The target is a J domain-containing protein from the beech family, Fagaceae, and the sequence used here may represent a single domain of it. The binding site is a largely helical surface with adjoining loops, and the binder is a 124-residue nanobody. All structures and effects described here come from computation, not from experiment.

Target sequence: MAAINTLDIAEEKFGAGKVKEALKLANLVKNLSNCPNVDKYRAAYKVHLAHNDLAVLGLKDDTNYSTDKITEKYLKLVQLLHPNVNSSCAAPSAFQRVTRAWEILTDAPRSGMRLLPPSKRNKAR

Starting nanobody: QVQLVESGGGLVQTGDSLRLSCAASGRNFIIVGMGWFRQAPGKERELVAAISVYTGRIYYADFAKGRFTISRDNAKNMLYLRMSSLKPEDTAVYYCAAQAIILDGGEAKLYDYWGQGTQVTVSS

In silico complex, binder last:
Amino acid sequence: MAAINTLDIAEEKFGAGKVKEALKLANLVKNLSNCPNVDKYRAAYKVHLAHNDLAVLGLKDDTNYSTDKITEKYLKLVQLLHPNVNSSCAAPSAFQRVTRAWEILTDAPRSGMRLLPPSKRNKAR
Amino acid sequence: QVQLVESGGGLVQTGDSLRLSCAASGRNFIIVGMGWFRQAPGKERELVAAISVYTGRIYYADFAKGRFTISRDNAKNMLYLRMSSLKPEDTAVYYCAAQAIILDGGEAKLYDYWGQGTQVTVSS
Repeated sequence: MAAINTLDIAEEKFGAGKVKEALKLANLVKNLSNCPNVDKYRAAYKVHLAHNDLAVLGLKDDTNYSTDKITEKYLKLVQLLHPNVNSSCAAPSAFQRVTRAWEILTDAPRSGMRLLPPSKRNKAR
Repeated sequence: QVQLVESGGGLVQTGDSLRLSCAASGRNFIIVGMGWFRQAPGKERELVAAISVYTGRIYYADFAKGRFTISRDNAKNMLYLRMSSLKPEDTAVYYCAAQAIILDGGEAKLYDYWGQGTQVTVSS
């Protein structure tokens, strides 16, 4: 009960542009309760606070990330941010932002659609 | 699974215009990028144009700039390629392609999907 009300307040803070306050409230819920989905809300707010494309994907400012590593991080965020699984008002814009970060860092519109053998990221084929 | 079906190809004369369409269908998918590729006989498949669904970034191959326009109708999951000032060297099978995320059992995976292609033939 209290955890749900706290997340509702966090959503109001985000809607008012107070993203740091929204994240602090979601962190409080994480620390004080076993509320389901709190990690989804925290993920969405963190994306809005990130300062660059690497930070958006939860990667340290490091020059040695492979396309596979960047894509792995992106897909983990999709699992948290996808509109079908995340009810936060911050989630749609966060999802767009992580997709942009992924595309910039991997040049996906050009490189990911070339006529090459199936990508190793699609091993289940 | 995503299914891509191209249409709009045909036989035209040099200087003509043509509009290709691609319909995407399926379940439990998010398309993050779409594009058009072409393959002439005896040549490798090459990128014509691509569009990023969520960022709006668009890429054109050099031969397509100024003559071809890629566009997308988000509501209908339709991708288009308007080709103008067509030349005999544009003769090829044109393929629609998509990068899509499949969310299955809470796990996200990225796949490339291809249509069967539509023939464009430009006569002198």

Residues are numbered sequentially along each chain, not by an antibody scheme. In the starting model, CDR1 lies against target H82, F95, T99 and W102, while CDR2 runs from target F95 to R110. CDR3 covers the helix carrying target Y74, L75, V78 and Q79 and also reaches the loop at target G112 and M113. Every swap is made in the nanobody, and each mutant is compared with the parent sequence, meaning the best design up to that point.

Q99E is predicted to strengthen binding to the target. The original CDR3 glutamine rests against target G112 and M113. The glutamate keeps M113, reaches L115 and hydrogen-bonds to the backbone of R114, while nanobody W114 gains contact with target P118. A firmer hold on this loop may account for the gain. Q99E enters the parent sequence.

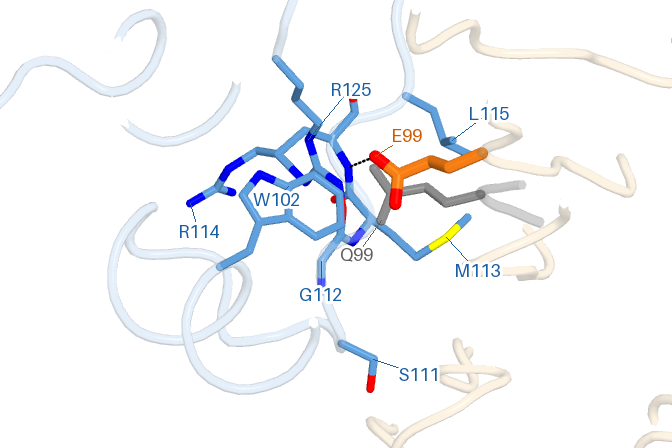
Q99E beside target G112, M113, R114 and L115, with the old side chain in gray, the new one in orange and target residues in blue. Only one of the repeated predictions is pictured each time, with dashes for its possible hydrogen bonds; the text counts only contacts that most of the models share.

With Y59Q/I101W, predicted affinity worsens sharply. In the parent, CDR2 Y59 lies against target R110, and CDR3 I101 sits on the hydrophobic patch of target Y74, L75 and V78. The mutant cannot be placed on the target reliably, so its contacts are unknown. Tryptophan may be too bulky for the patch, but its effect cannot be separated from the loss of the tyrosine. Neither swap is kept.

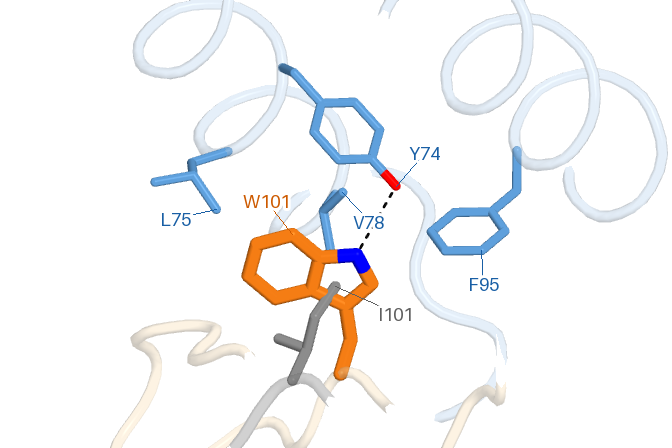
I101W with target Y74, L75, V78 and F95.

The L110D mutant is expected to lose affinity. This CDR3 leucine contacts target L75 and W102, whereas aspartate only grazes L75. A short, charged side chain is costly to bury and is probably a poor partner for these nonpolar residues. The leucine stays.

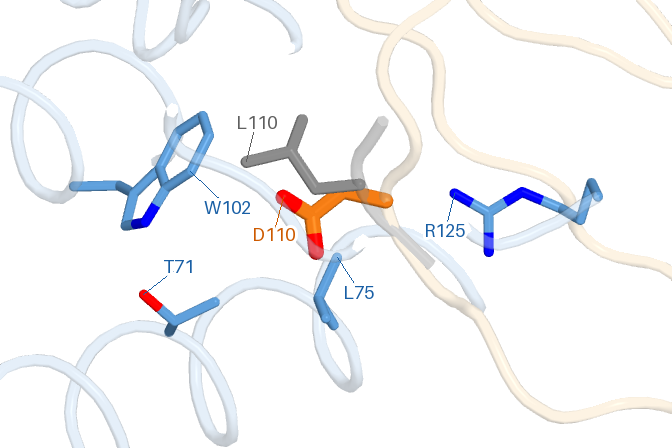
L110D with target T71, L75 and W102.

Y54V shows essentially no predicted change from the parent sequence. In the parent model, this CDR2 tyrosine hydrogen-bonds to target H82, lies against F95 and forms a backbone hydrogen bond with Q96. Valine loses the H82 bond but keeps the backbone bond and contacts F95, Q96 and T99. Elsewhere, target R121 comes close to nanobody W114 and to the like-charged nanobody R45. The aromatic ring and its hydroxyl appear dispensable, but the swap offers no advantage and is not adopted.

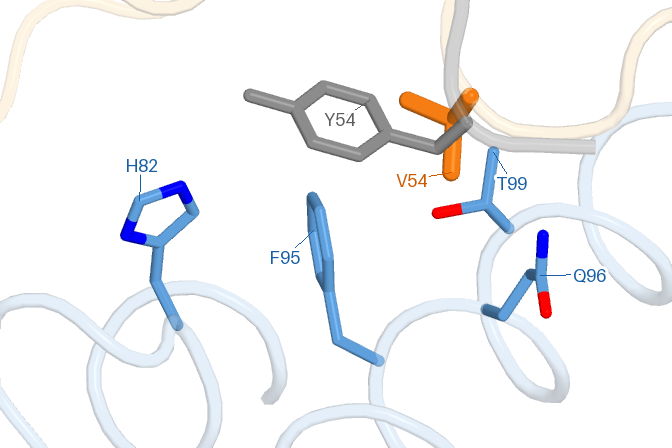
Y54V with target H82, F95, Q96 and T99.

Here E99S greatly lowers predicted binding. The glutamate contacts target M113 and L115 and bonds to the R114 backbone, while the serine mutant yields no dependable model of the complex. Serine may simply be too short to reach the loop. E99 is retained.

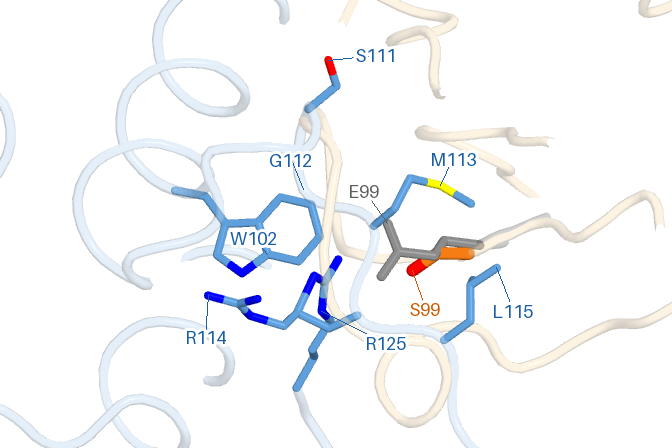
E99S, with the mutant laid onto the parent's pose, near target M113, R114 and L115.

E99K leaves modelled binding about unchanged. The nanobody shifts on the target, and lysine lies along target R114, L115 and L116 without the glutamate's backbone hydrogen bond. Nanobody F37 trades target L115 for L116 and S119, nanobody A50 gains L116, and nanobody W114 loses P118. Since opposite charges perform alike and serine fares badly, reach seems to matter more here than the sign of the charge, although length alone does not explain the advantage over glutamine. The parent keeps E99.

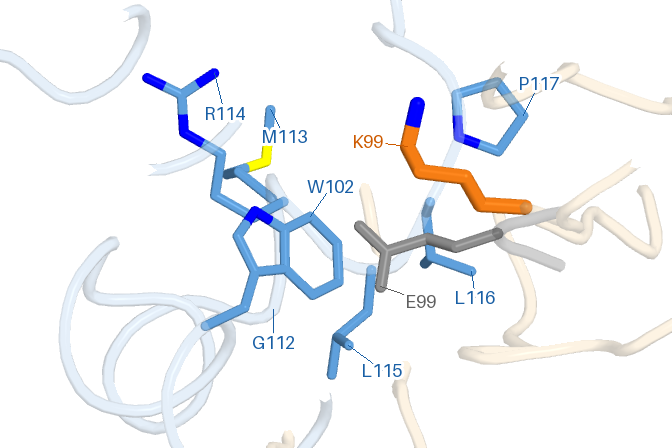
E99K with target M113, R114, L115 and L116.

For R57Q/L110V, computed affinity worsens. In the parent, CDR2 R57 forms a salt bridge with target E103, though it also lies near the positively charged target R100. Glutamine makes no consistent contact. Valine at 110 still meets target L75 and W102, but with a shorter side chain. The lost salt bridge, looser hydrophobic packing or both could be responsible, and both swaps are discarded.

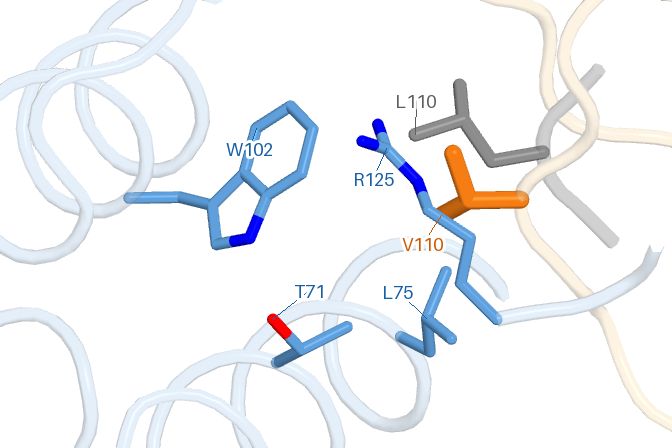
L110V with target T71, L75 and W102.

The Y111L mutant is expected to keep roughly the parent's affinity. This CDR3 tyrosine touches target N122, near the end of the chain, whereas leucine has no lasting partner. Nanobody W114 also loses target P118. These peripheral contacts apparently contribute little, and the parent is unchanged.

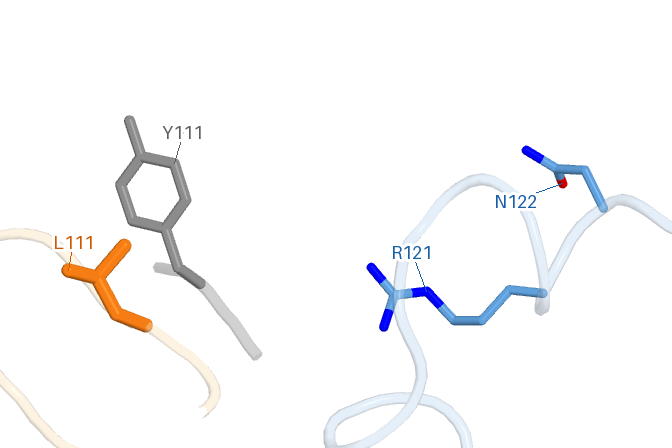
Y111L with target R121 and N122.

Y54Q is computed to be on a par with the parent sequence. Glutamine gives up the tyrosine's contacts with target H82 and F95 and lies against Q96, T99 and R100, with the backbone hydrogen bond moving from target Q96 to E103. Nanobody S52 and T55 gain contact with E103, while nanobody F37 and E99 lose target L115. Position 54 thus accepts aromatic, small branched and polar side chains, perhaps because each permits a backbone hydrogen bond to this helix. Tyrosine remains.

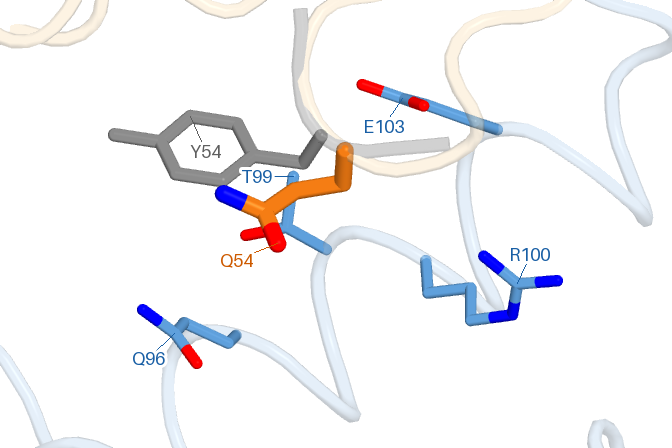
Y54Q, with the earlier binder laid onto the new pose, near target Q96, T99, R100 and E103.

The paired CDR3 swaps K109R/D112T raise predicted binding. Lysine and arginine at 109 both only brush target L75, and threonine at 112 loses the aspartate's contact with target L115. Elsewhere, nanobody F37 gains target M113 and nanobody A50 gains P109, while nanobody E99 loses L115. The contacts of the swapped residues do not explain the improvement, and neither swap can be credited alone. Both join the parent sequence.

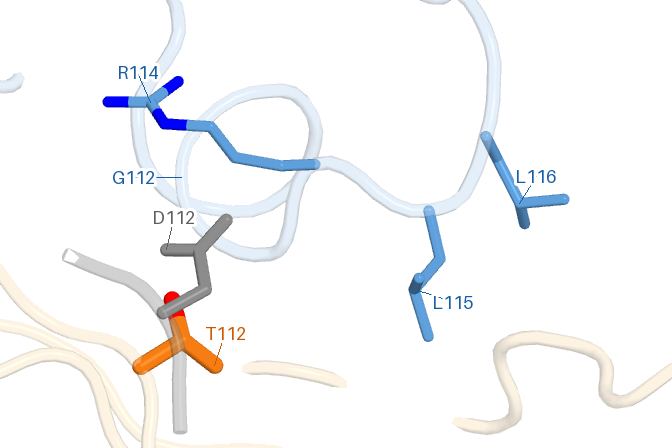
D112T with target G112, R114, L115 and L116.

T55V/L110A is predicted to weaken binding severely. Valine at CDR2 position 55 preserves the threonine's contacts with target R100, E103 and I104, including the backbone hydrogen bond to E103. Alanine at 110 loses target W102 and scarcely reaches L75, and nanobody I101 loses target V78. The contacts point toward the truncated leucine, in keeping with L110D, but removal of the threonine hydroxyl may also contribute. Neither swap is carried forward.

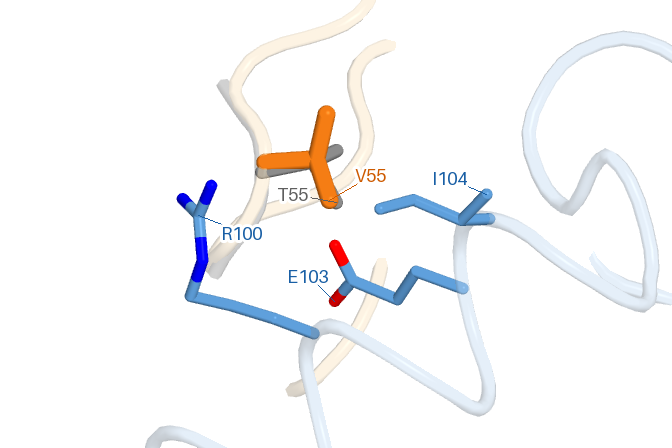
T55V with target R100, E103 and I104.

With Y59L, predicted affinity is maintained. Leucine keeps the tyrosine's contact with target R110 and adds P109, while nanobody F37 loses target M113. An aliphatic side chain seems to serve as well as a ring here, though this does not establish whether the earlier glutamine was harmless. Y59 stays.

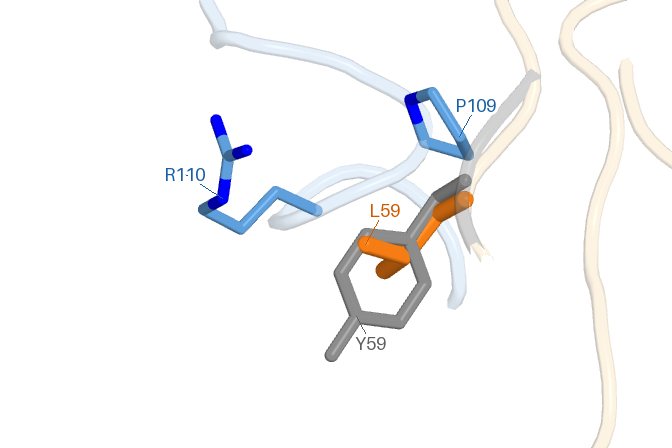
Y59L with target P109 and R110.

The S52A mutant is expected to gain affinity. In the parent, this CDR2 serine sits against target E103 and P109 with no hydrogen bond. Alanine keeps both contacts and adds target A108. Neighbouring nanobody V53 gains a backbone hydrogen bond to E103, although nanobody F37 loses target M113. Removing an unpaired hydroxyl plausibly lets CDR2 settle closer to the small, nonpolar A108 and P109 of the target. S52A enters the parent sequence.

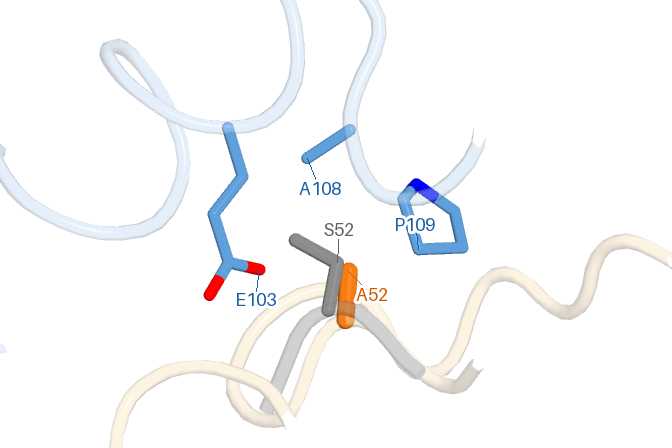
S52A with target E103, A108 and P109.

E107G/T112S makes no appreciable difference to predicted binding. At CDR3 position 107, both glutamate and glycine only skim target Q79. At 112, faint contacts with target L116 and R121 give way to similarly faint ones with L115, R121, N122 and K123. Nanobody A108 loses target L75 and its backbone hydrogen bond to Q79, with no evident net cost. Both swapped positions appear peripheral, and the parent stands.

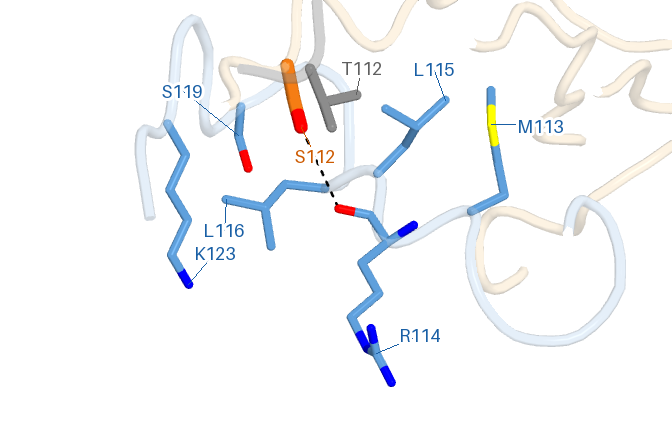
T112S with target L115, L116 and K123.

Here A108V keeps modelled binding steady. Valine at this CDR3 position retains the alanine's contacts with target V78 and Q79 and the backbone hydrogen bond to Q79, but loses L75. Nanobody I101 gains target F95, and nanobody G106 forms a backbone hydrogen bond with Q79. The gains and the loss may offset each other, and the swap is not adopted.

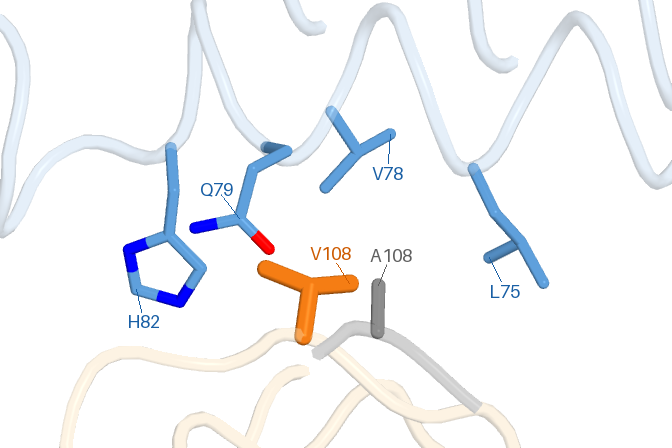
A108V with target L75, V78, Q79 and H82.

The best design overall is S52A/Q99E/K109R/D112T. It is predicted to bind far better than the starting nanobody, and its interface is modelled with confidence.

Final nanobody: QVQLVESGGGLVQTGDSLRLSCAASGRNFIIVGMGWFRQAPGKERELVAAIAVYTGRIYYADFAKGRFTISRDNAKNMLYLRMSSLKPEDTAVYYCAAEAIILDGGEARLYTYWGQGTQVTVSS

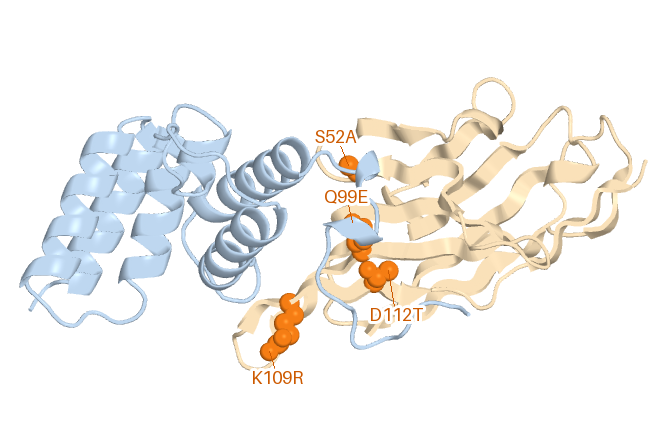
The final complex, with the target in pale blue, the nanobody in pale orange and side chains that differ from the start as orange spheres.

The predictions favor a binder that covers the target's hydrophobic helical surface with medium-sized aliphatic side chains. Nanobody L110 on target L75 and W102 is the best-supported case, and nanobody I101 lies alongside on target Y74 and V78. Nanobody I30, V32 and L103 extend this coverage over target H82, F95 and W102, but are untested. In CDR2, the predictions favor a small nonpolar residue at 52, facing target A108 and P109, with the backbone of 53 to 55 hydrogen-bonded to target E103. At nanobody position 99 they favor a long side chain, glutamate or lysine, although E99 has no steady target contact in the final model. R109 and T112 are favored only as a pair.

Nanobody positions 54, 59, 107, 108 and 111 tolerate some variation without predicted gain. The swaps to avoid are serine at 99 and aspartate at 110. Shortening L110 to valine or alanine, enlarging I101 to tryptophan, and the accompanying R57Q, T55V and Y59Q also warrant caution, although the predicted losses for these come only from double mutants.